# Designing a minibinder for a phage tail assembly protein

The target is a phage tail assembly protein: MGLAKELRARRKVEAREVNVPAWSDDDGPFKLYCRPITCYDLDRLQKKHPNFLSNTTIGAMVDLILMKALDESGDKIFAAADRIDLMGEETNVISDIANQMFAEIESVEALEGN

The starting binder: SEEEEREFRRQLFYFHYNNAKMSAEELKAKIEQGSPKKTIRSHYETLLRLREFARKRYEALKEKGFLNEEIIRLYRSLVKEAERVLKAARRVLS

Predicted starting complex, target first:
């Protein structure tokens, strides 16, 4: 394995599990996955939603979910057309998911390292 | 810069604070509406998680010396209201 490939593998970041109890069945909470929020992700969100962090909205958090939610295989769960269905969920469901996605960000430098 | 770091960490607090506050308001509404126990339990568990995220952000600001009067006031108000609503939920769920 070459040095460059090894360095990229060491920086590879695993998707983290996000539980969605509101979508649960008898086998337990629905699960989706999310890689850490990057500077690129935040820039994209803030271009559409300028005050995303300081004064977020349900629509902004839905856009975050559309952008970041992955299945167990690492493929995106939602397409743009799913926005209408997500906008129909109770605010607590959307908030719970979005908060879990942002839970581990500690600093600007951590975002730059992702 | 330290100014950028302070403002970013404060923004993270506001993000989690606002969501926890909204969750407390929703749980309170579900209790007042006489919602099914399953619904109240779901909102109860959500508020527990969101309160914890807000607490962690608050403590991180405190550790770095980044608190201000507004954030202290907002967080204290959140803790008080969340405890009242969580207690009310536990009575319904018991």
């Amino acid at each position: 394995m070459g040095l460059a490939k090894e360095l990229r593998a060491r920086r590879k970041v695993e998707a983290r599990e996000v539980n969605v109890p509101a979508w649960s069945d008898d086998d337990g909470p629905f699960k989706l996955y999310c890689r850490p929020i990057t500077c690129y992700d935040l820039d994209r969100l803030q271009k559409k939603h300028p005050n995303f962090l300081s004064n977020t909205t349900i629509g902004a958090m839905v856009d975050l979910i559309l952008m970041k939610a992955l299945d167990e295989s690492g493929d995106k769960i939602f397409a743009a057309a799913d926005r209408i269905d997500l906008m129909g969920e109770e605010t607590n469901v959307i908030s719970d998911i979005a908060n879990q996605m942002f839970a581990e960000i500690e600093s600007v430098e951590a975002l730059e390292g992702n | 810069s330290e100014e950028e770091e302070r403002e970013f960490r404060r923004q993270l607090f506001y993000f989690h604070y606002n969501n926890a506050k909204m969750s407390a308001e929703e749980l309170k509404a579900k209790i007042e509406q006489g919602s099914p126990k399953k619904t109240i339990r779901s909102h109860y568990e959500t508020l527990l998680r969101l309160r914890e995220f807000a607490r962690k952000r608050y403590e991180a600001l405190k550790e770095k010396g980044f608190l201000n009067e507004e954030i202290i006031r907002l967080y204290r108000s959140l803790v008080k209201e969340a405890e009242r609503v969580l207690k009310a939920a536990r009575r319904v769920l018991s």

Every structure and binding outcome described here is a computed prediction, and none has been measured.

## The middle of the interface and its flanks

What happens when the binder takes N19A in helix 1 and R49T in helix 2?

It ranks far worse than its parent, the best design so far, which stays in place until something outranks it. Ala19 loses asparagine's hydrogen bond to target Ser95 and only grazes target Met61 and Asn99. Short, neutral Thr49 cannot replace arginine's salt bridge to target Asp96. Either loss could explain the drop.

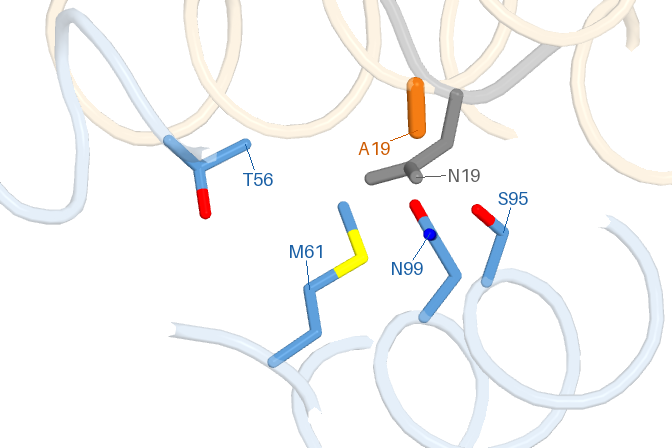
N19A, with the old side chain in gray, the new one in orange, and target Met61, Ser95 and Asn99 in blue. Each close-up shows one of several predicted models, with close polar atoms joined by dashes; a bond that most other predictions lack is treated as absent in the text.

How do R9Q and F15Y, both in helix 1, fare?

They are far inferior by the score. Gln9 gives up a hydrogen bond to the backbone of target Glu106. Tyr15 gains one to the backbone of target Ala98, but loses phenylalanine's packing against target Met61 and Asn99. A hydroxyl may fit poorly in this largely nonpolar pocket.

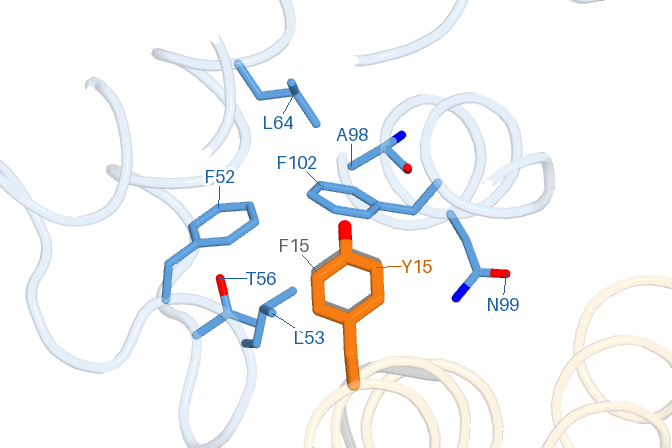
F15Y among target Phe52, Leu53, Ala98 and Phe102.

What comes of shortening two acidic side chains in helix 1, with E5D and E26D?

The design ranks better and becomes the parent. Binder position 5 still only brushes the target. Asp26 keeps the hydrogen bond to target Thr91 while losing contact with target Asn92, and binder Arg9 now rests against target Ser107. These small shifts do not clearly explain the gain.

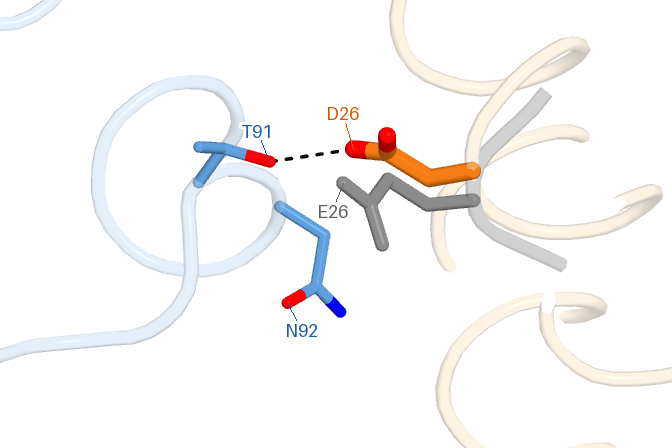
E26D beside target Thr91 and Asn92.

## Helix 2 and its neighbors on helix 1

How does helix 2 respond to H43L and R57T?

This step ranks far worse. Leu43 still lies against target Asn92 but cannot make histidine's hydrogen bond to target Glu90. Binder Arg57 hydrogen-bonds to the backbone of target Phe102 and Ile105, whereas threonine, probably too short, makes no lasting contact.

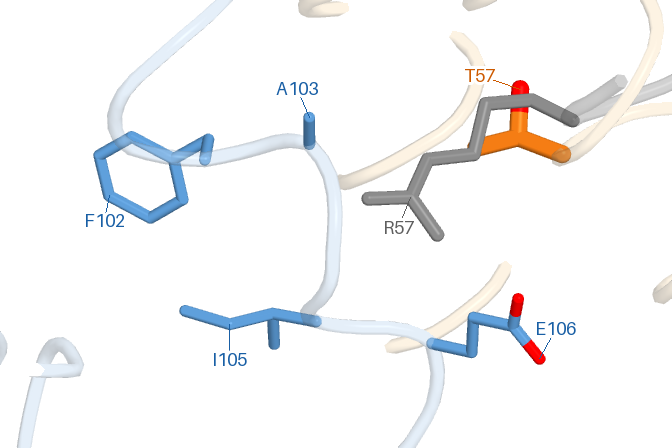
R57T near target Phe102 and Ile105.

Suppose an arginine moves along helix 2, through S42R and R49N. What follows?

The result is inferior to the parent by the score. Where serine hardly reaches the target, Arg42 forms a salt bridge with target Glu90, but Asn49 abandons the one with target Asp96. The new charge pair apparently does not compensate for the old.

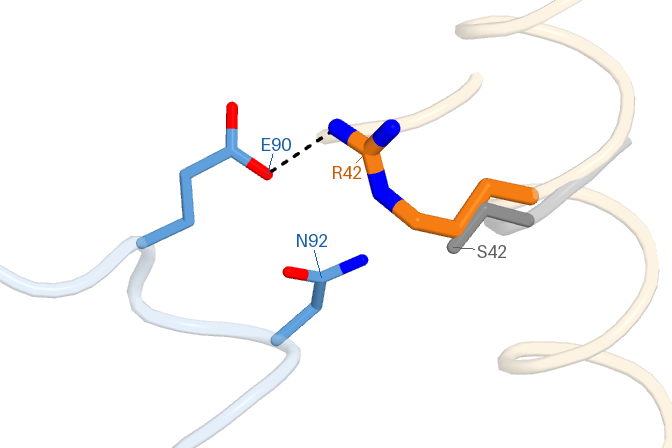
S42R beside target Glu90 and Asn92.

What about F8V in helix 1 together with L50F in helix 2?

The pair ranks far worse. Binder Phe8 spans target Leu53, Ile105, Ser107, Val108 and Leu111, and the smaller valine holds none of them steadily. Phe50 adds target Ser95 and Asp96 to leucine's contact with Asn99, but covering polar residues probably cannot repay uncovering a hydrophobic patch.

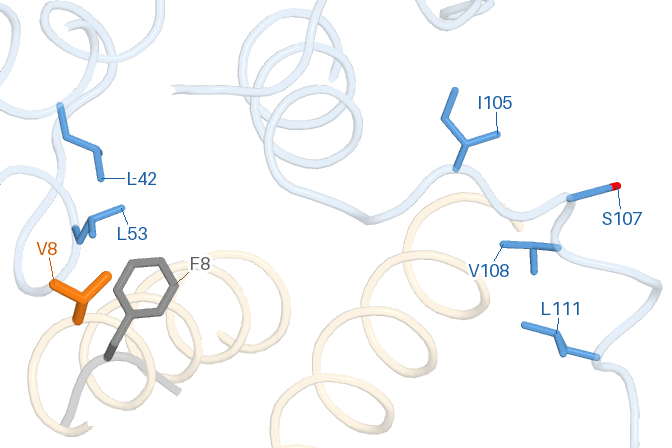
F8V facing target Leu53, Ile105, Val108 and Leu111.

## Along the target helix bearing Asn92 and Asn99

Where do H16F in helix 1 and I46's introduction by T46I in helix 2 leave the design?

It is superior by the score, and both changes enter the parent. Phe16 loses histidine's hydrogen bond to target Asn99 but extends its packing to target Ala103. Ile46 touches target Asn92 as well as Asp96. Broader packing may outweigh the lost bond, though neither change is tested alone.

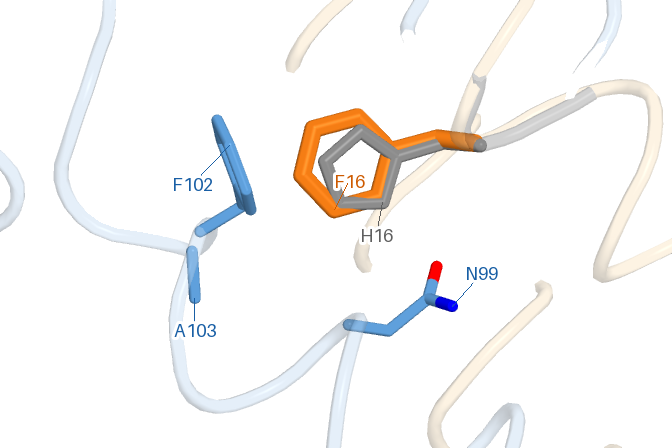
H16F beside target Asn99, Phe102 and Ala103.

What is the effect of two amides in helix 1, F16N and S23Q?

This design ranks better and takes over as parent. Asn16 trades the ring's packing for a hydrogen bond to target Asn99. Where binder Ser23 bonds only to target Asn92, the longer Gln23 lies along the target helix, hydrogen-bonding to its Thr91, Ser95 and the backbone of Asn92. Binder Asn19 also gains a bond to target Asn99. Amides both donate and accept hydrogen bonds, which plausibly suits this polar face.

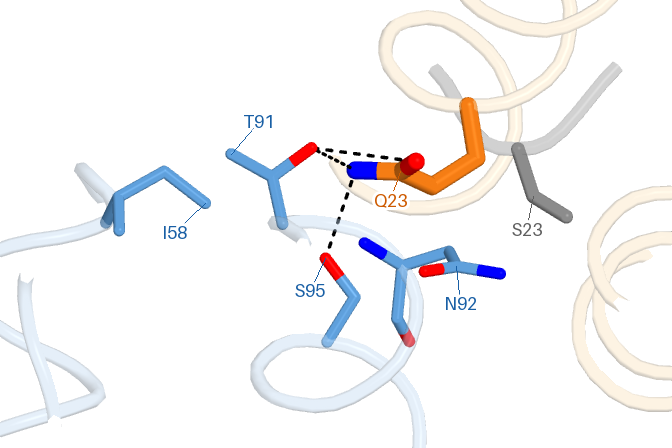
S23Q beside target Thr91, Asn92 and Ser95.

## Around the target's Leu53

How does the new parent take F15I in helix 1 and I46F in helix 2?

The variant ranks far worse. Of the pocket that binder Phe15 fills, branched Ile15 retains only target Phe52 and Phe102, and the backbone hydrogen bond with target Leu53 disappears. Phe46 adds contact with target Ser95, but the whole binder shifts, suggesting that the new shapes do not fit the original seating.

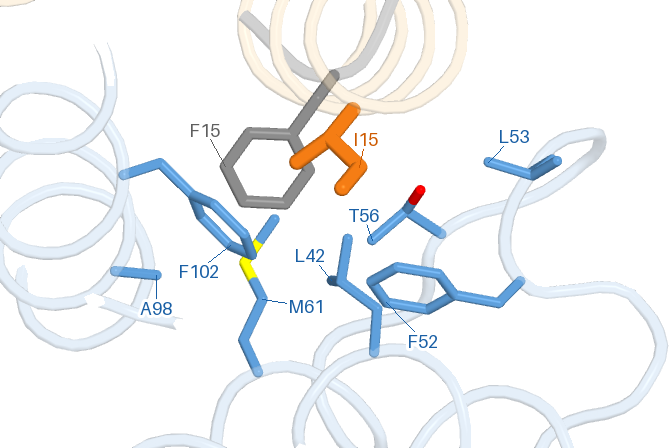
F15I among target Phe52, Leu53, Met61 and Phe102.

And if helix 1 receives D5H and F15W?

By the score, the design is far inferior. His5 loses the hydrogen bond that aspartate now makes to the backbone of target Val108. Trp15 keeps most pocket contacts but misses target Met61, while binder Phe8 parts from target Ile105, Ser107 and Leu111. Either change might unsettle this end of the helix.

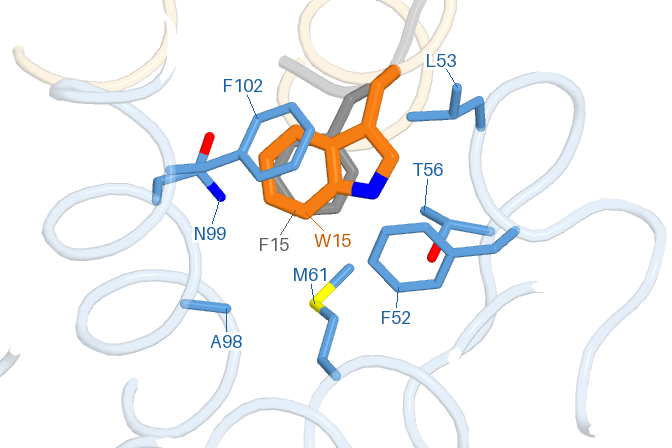
F15W among target Phe52, Leu53, Met61 and Phe102.

What do F8Y and Q23N, far apart on helix 1, do together?

They rank far worse than the parent. Tyr8 keeps only Leu53 and Ile105 of the target patch, perhaps because its hydroxyl is awkward to bury. Asn23, one carbon shorter than glutamine, still hydrogen-bonds to target Ser95 but no longer to Thr91 or the Asn92 backbone.

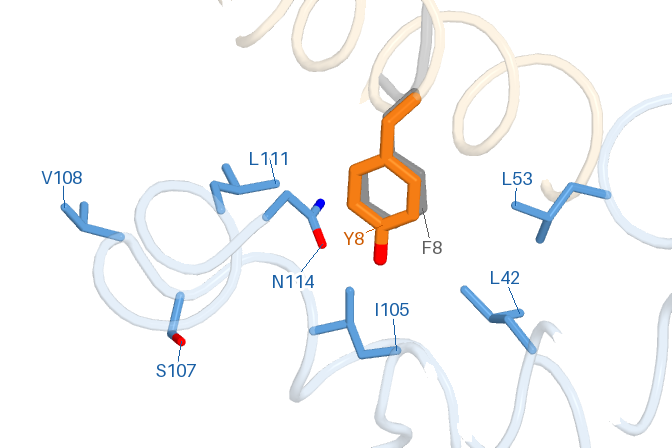
F8Y facing target Leu53, Ile105, Val108 and Leu111.

How do Q11H and N18L in helix 1 compare with the parent?

They rank about level with it, and neither is kept. His11 adds target Ser54 to glutamine's contact with Leu53. Leu18 exchanges a hydrogen bond to the backbone of target Ser54 for packing against target Asn55 and Thr56. This edge may be tolerant, or the effects may cancel.

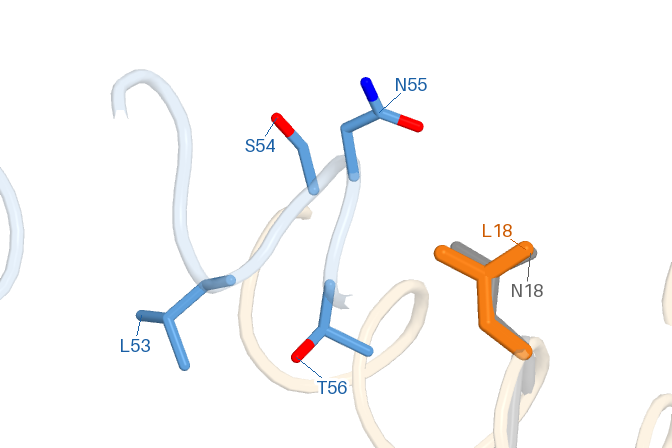
N18L beside target Ser54, Asn55 and Thr56.

What results from the adjacent helix 1 changes Q11S and L12I?

This step is far inferior by the score. Ser11 still touches target Leu53. So does Ile12, but it meets target Phe102 in place of Ile105 and Glu106, and binder Tyr14 loses target Ser54. Both new residues favor helices less than the old ones, which may add to the altered fit.

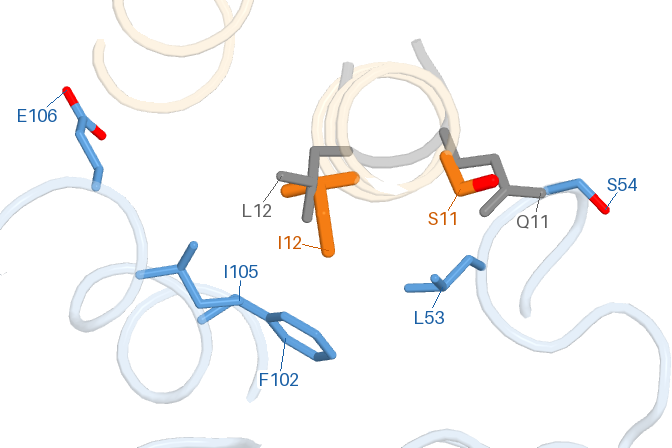
L12I and Q11S near target Leu53, Phe102 and Ile105.

## Across both binder helices

What happens with F15A in helix 1 and R49N in helix 2?

The design ranks far worse. It cannot be placed reliably on the target, so its contacts are unknown. Alanine removes the ring that fills the pocket, and asparagine removes the charge that pairs with target Asp96, likely depriving each helix of an anchor.

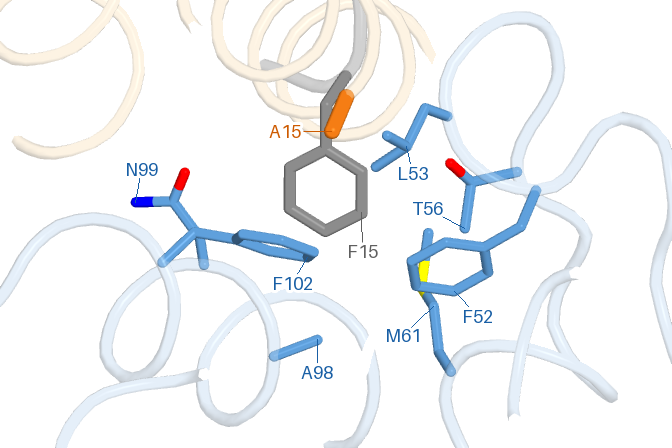
F15A with target Phe52, Leu53, Met61 and Phe102.

How does F8W in helix 1 fare alongside R57K in helix 2?

The score places the pair far below the parent. Trp8 reaches target Leu42 but lets go of target Ser107 and Val108. Lys57 keeps the positive charge yet loses arginine's hydrogen bonds to the backbone of target Phe102 and Ile105. Preserving chemical class seems insufficient when shape changes.

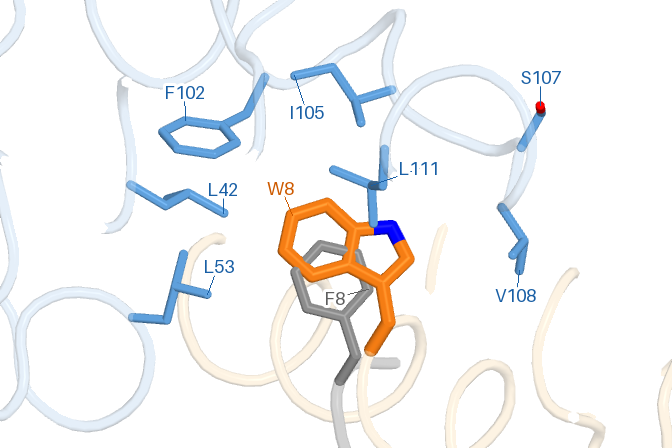
F8W facing target Leu42, Leu53, Ile105 and Leu111.

What follows from Q23H in helix 1 and I46E in helix 2?

The outcome is a far worse rank. His23 rests on target Asn92 without any of glutamine's hydrogen bonds. Glu46 keeps isoleucine's contacts but brings a negative charge close to target Asp96, where repulsion is expected.

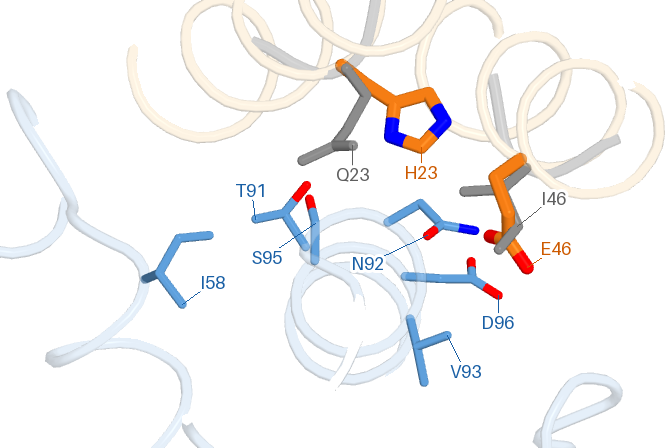
Q23H and I46E near target Thr91, Asn92, Ser95 and Asp96.

Where does a design with S42A and F53L in helix 2 stand?

It is far inferior by the score. Binder position 42 only skims target Asn92 either way. Leu53 on the binder keeps target Asn99 but loses the ring's contacts with Gln100 and Ala103, making it the likelier cause, though this step does not isolate it.

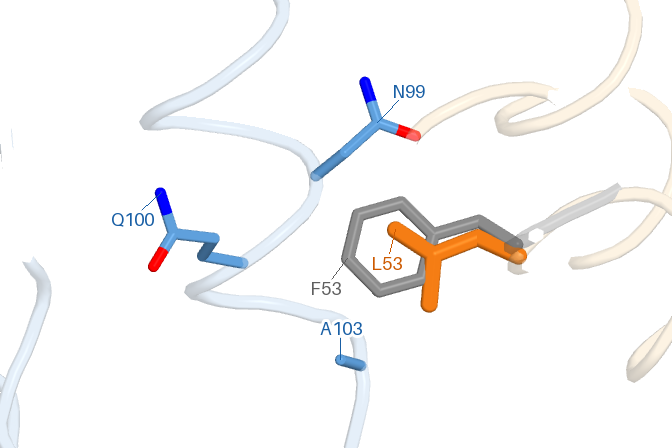
F53L beside target Asn99, Gln100 and Ala103.

## The whole interface

The best design carries E5D, H16N, S23Q, E26D and T46I. It ranks far better than the start, and its interface is predicted with confidence.

Its sequence: SEEEDREFRRQLFYFNYNNAKMQAEDLKAKIEQGSPKKTIRSHYEILLRLREFARKRYEALKEKGFLNEEIIRLYRSLVKEAERVLKAARRVLS

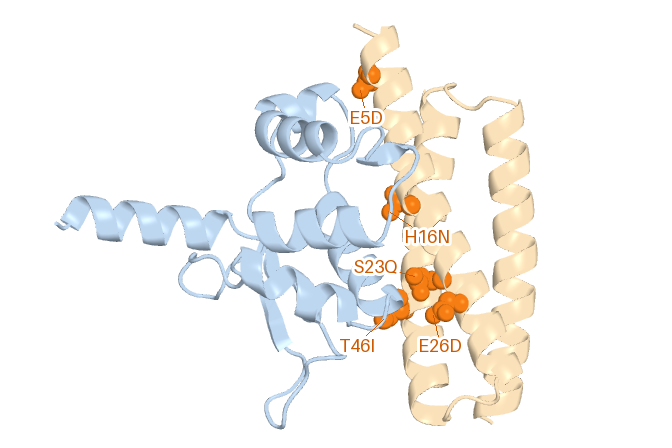
The final complex, with the target pale blue, the binder pale orange and side chains that differ from the start as orange spheres.

Because changes come in pairs, preferences at single positions are inferences. The predictions favor phenylalanine at binder position 15, in the pocket around target Phe52, Met61 and Phe102; at 8, on the patch around target Leu53, Ile105 and Leu111; and at 53, across target Asn99, Gln100 and Ala103. Binder Leu12 supports this packing.

Along the polar target helix, they favor asparagine at binder positions 16 and 19, glutamine's reach at 23, and uncharged isoleucine at 46. They also favor arginine at 49, paired with target Asp96, and at 57, bonded to the target backbone.

For predicted binding, the things to avoid are resizing those phenylalanines, adding a hydroxyl at 8 or 15, substituting isoleucine at 12, shortening the polar side chains at 19, 23, 49 or 57, and placing an acid beside target Asp96.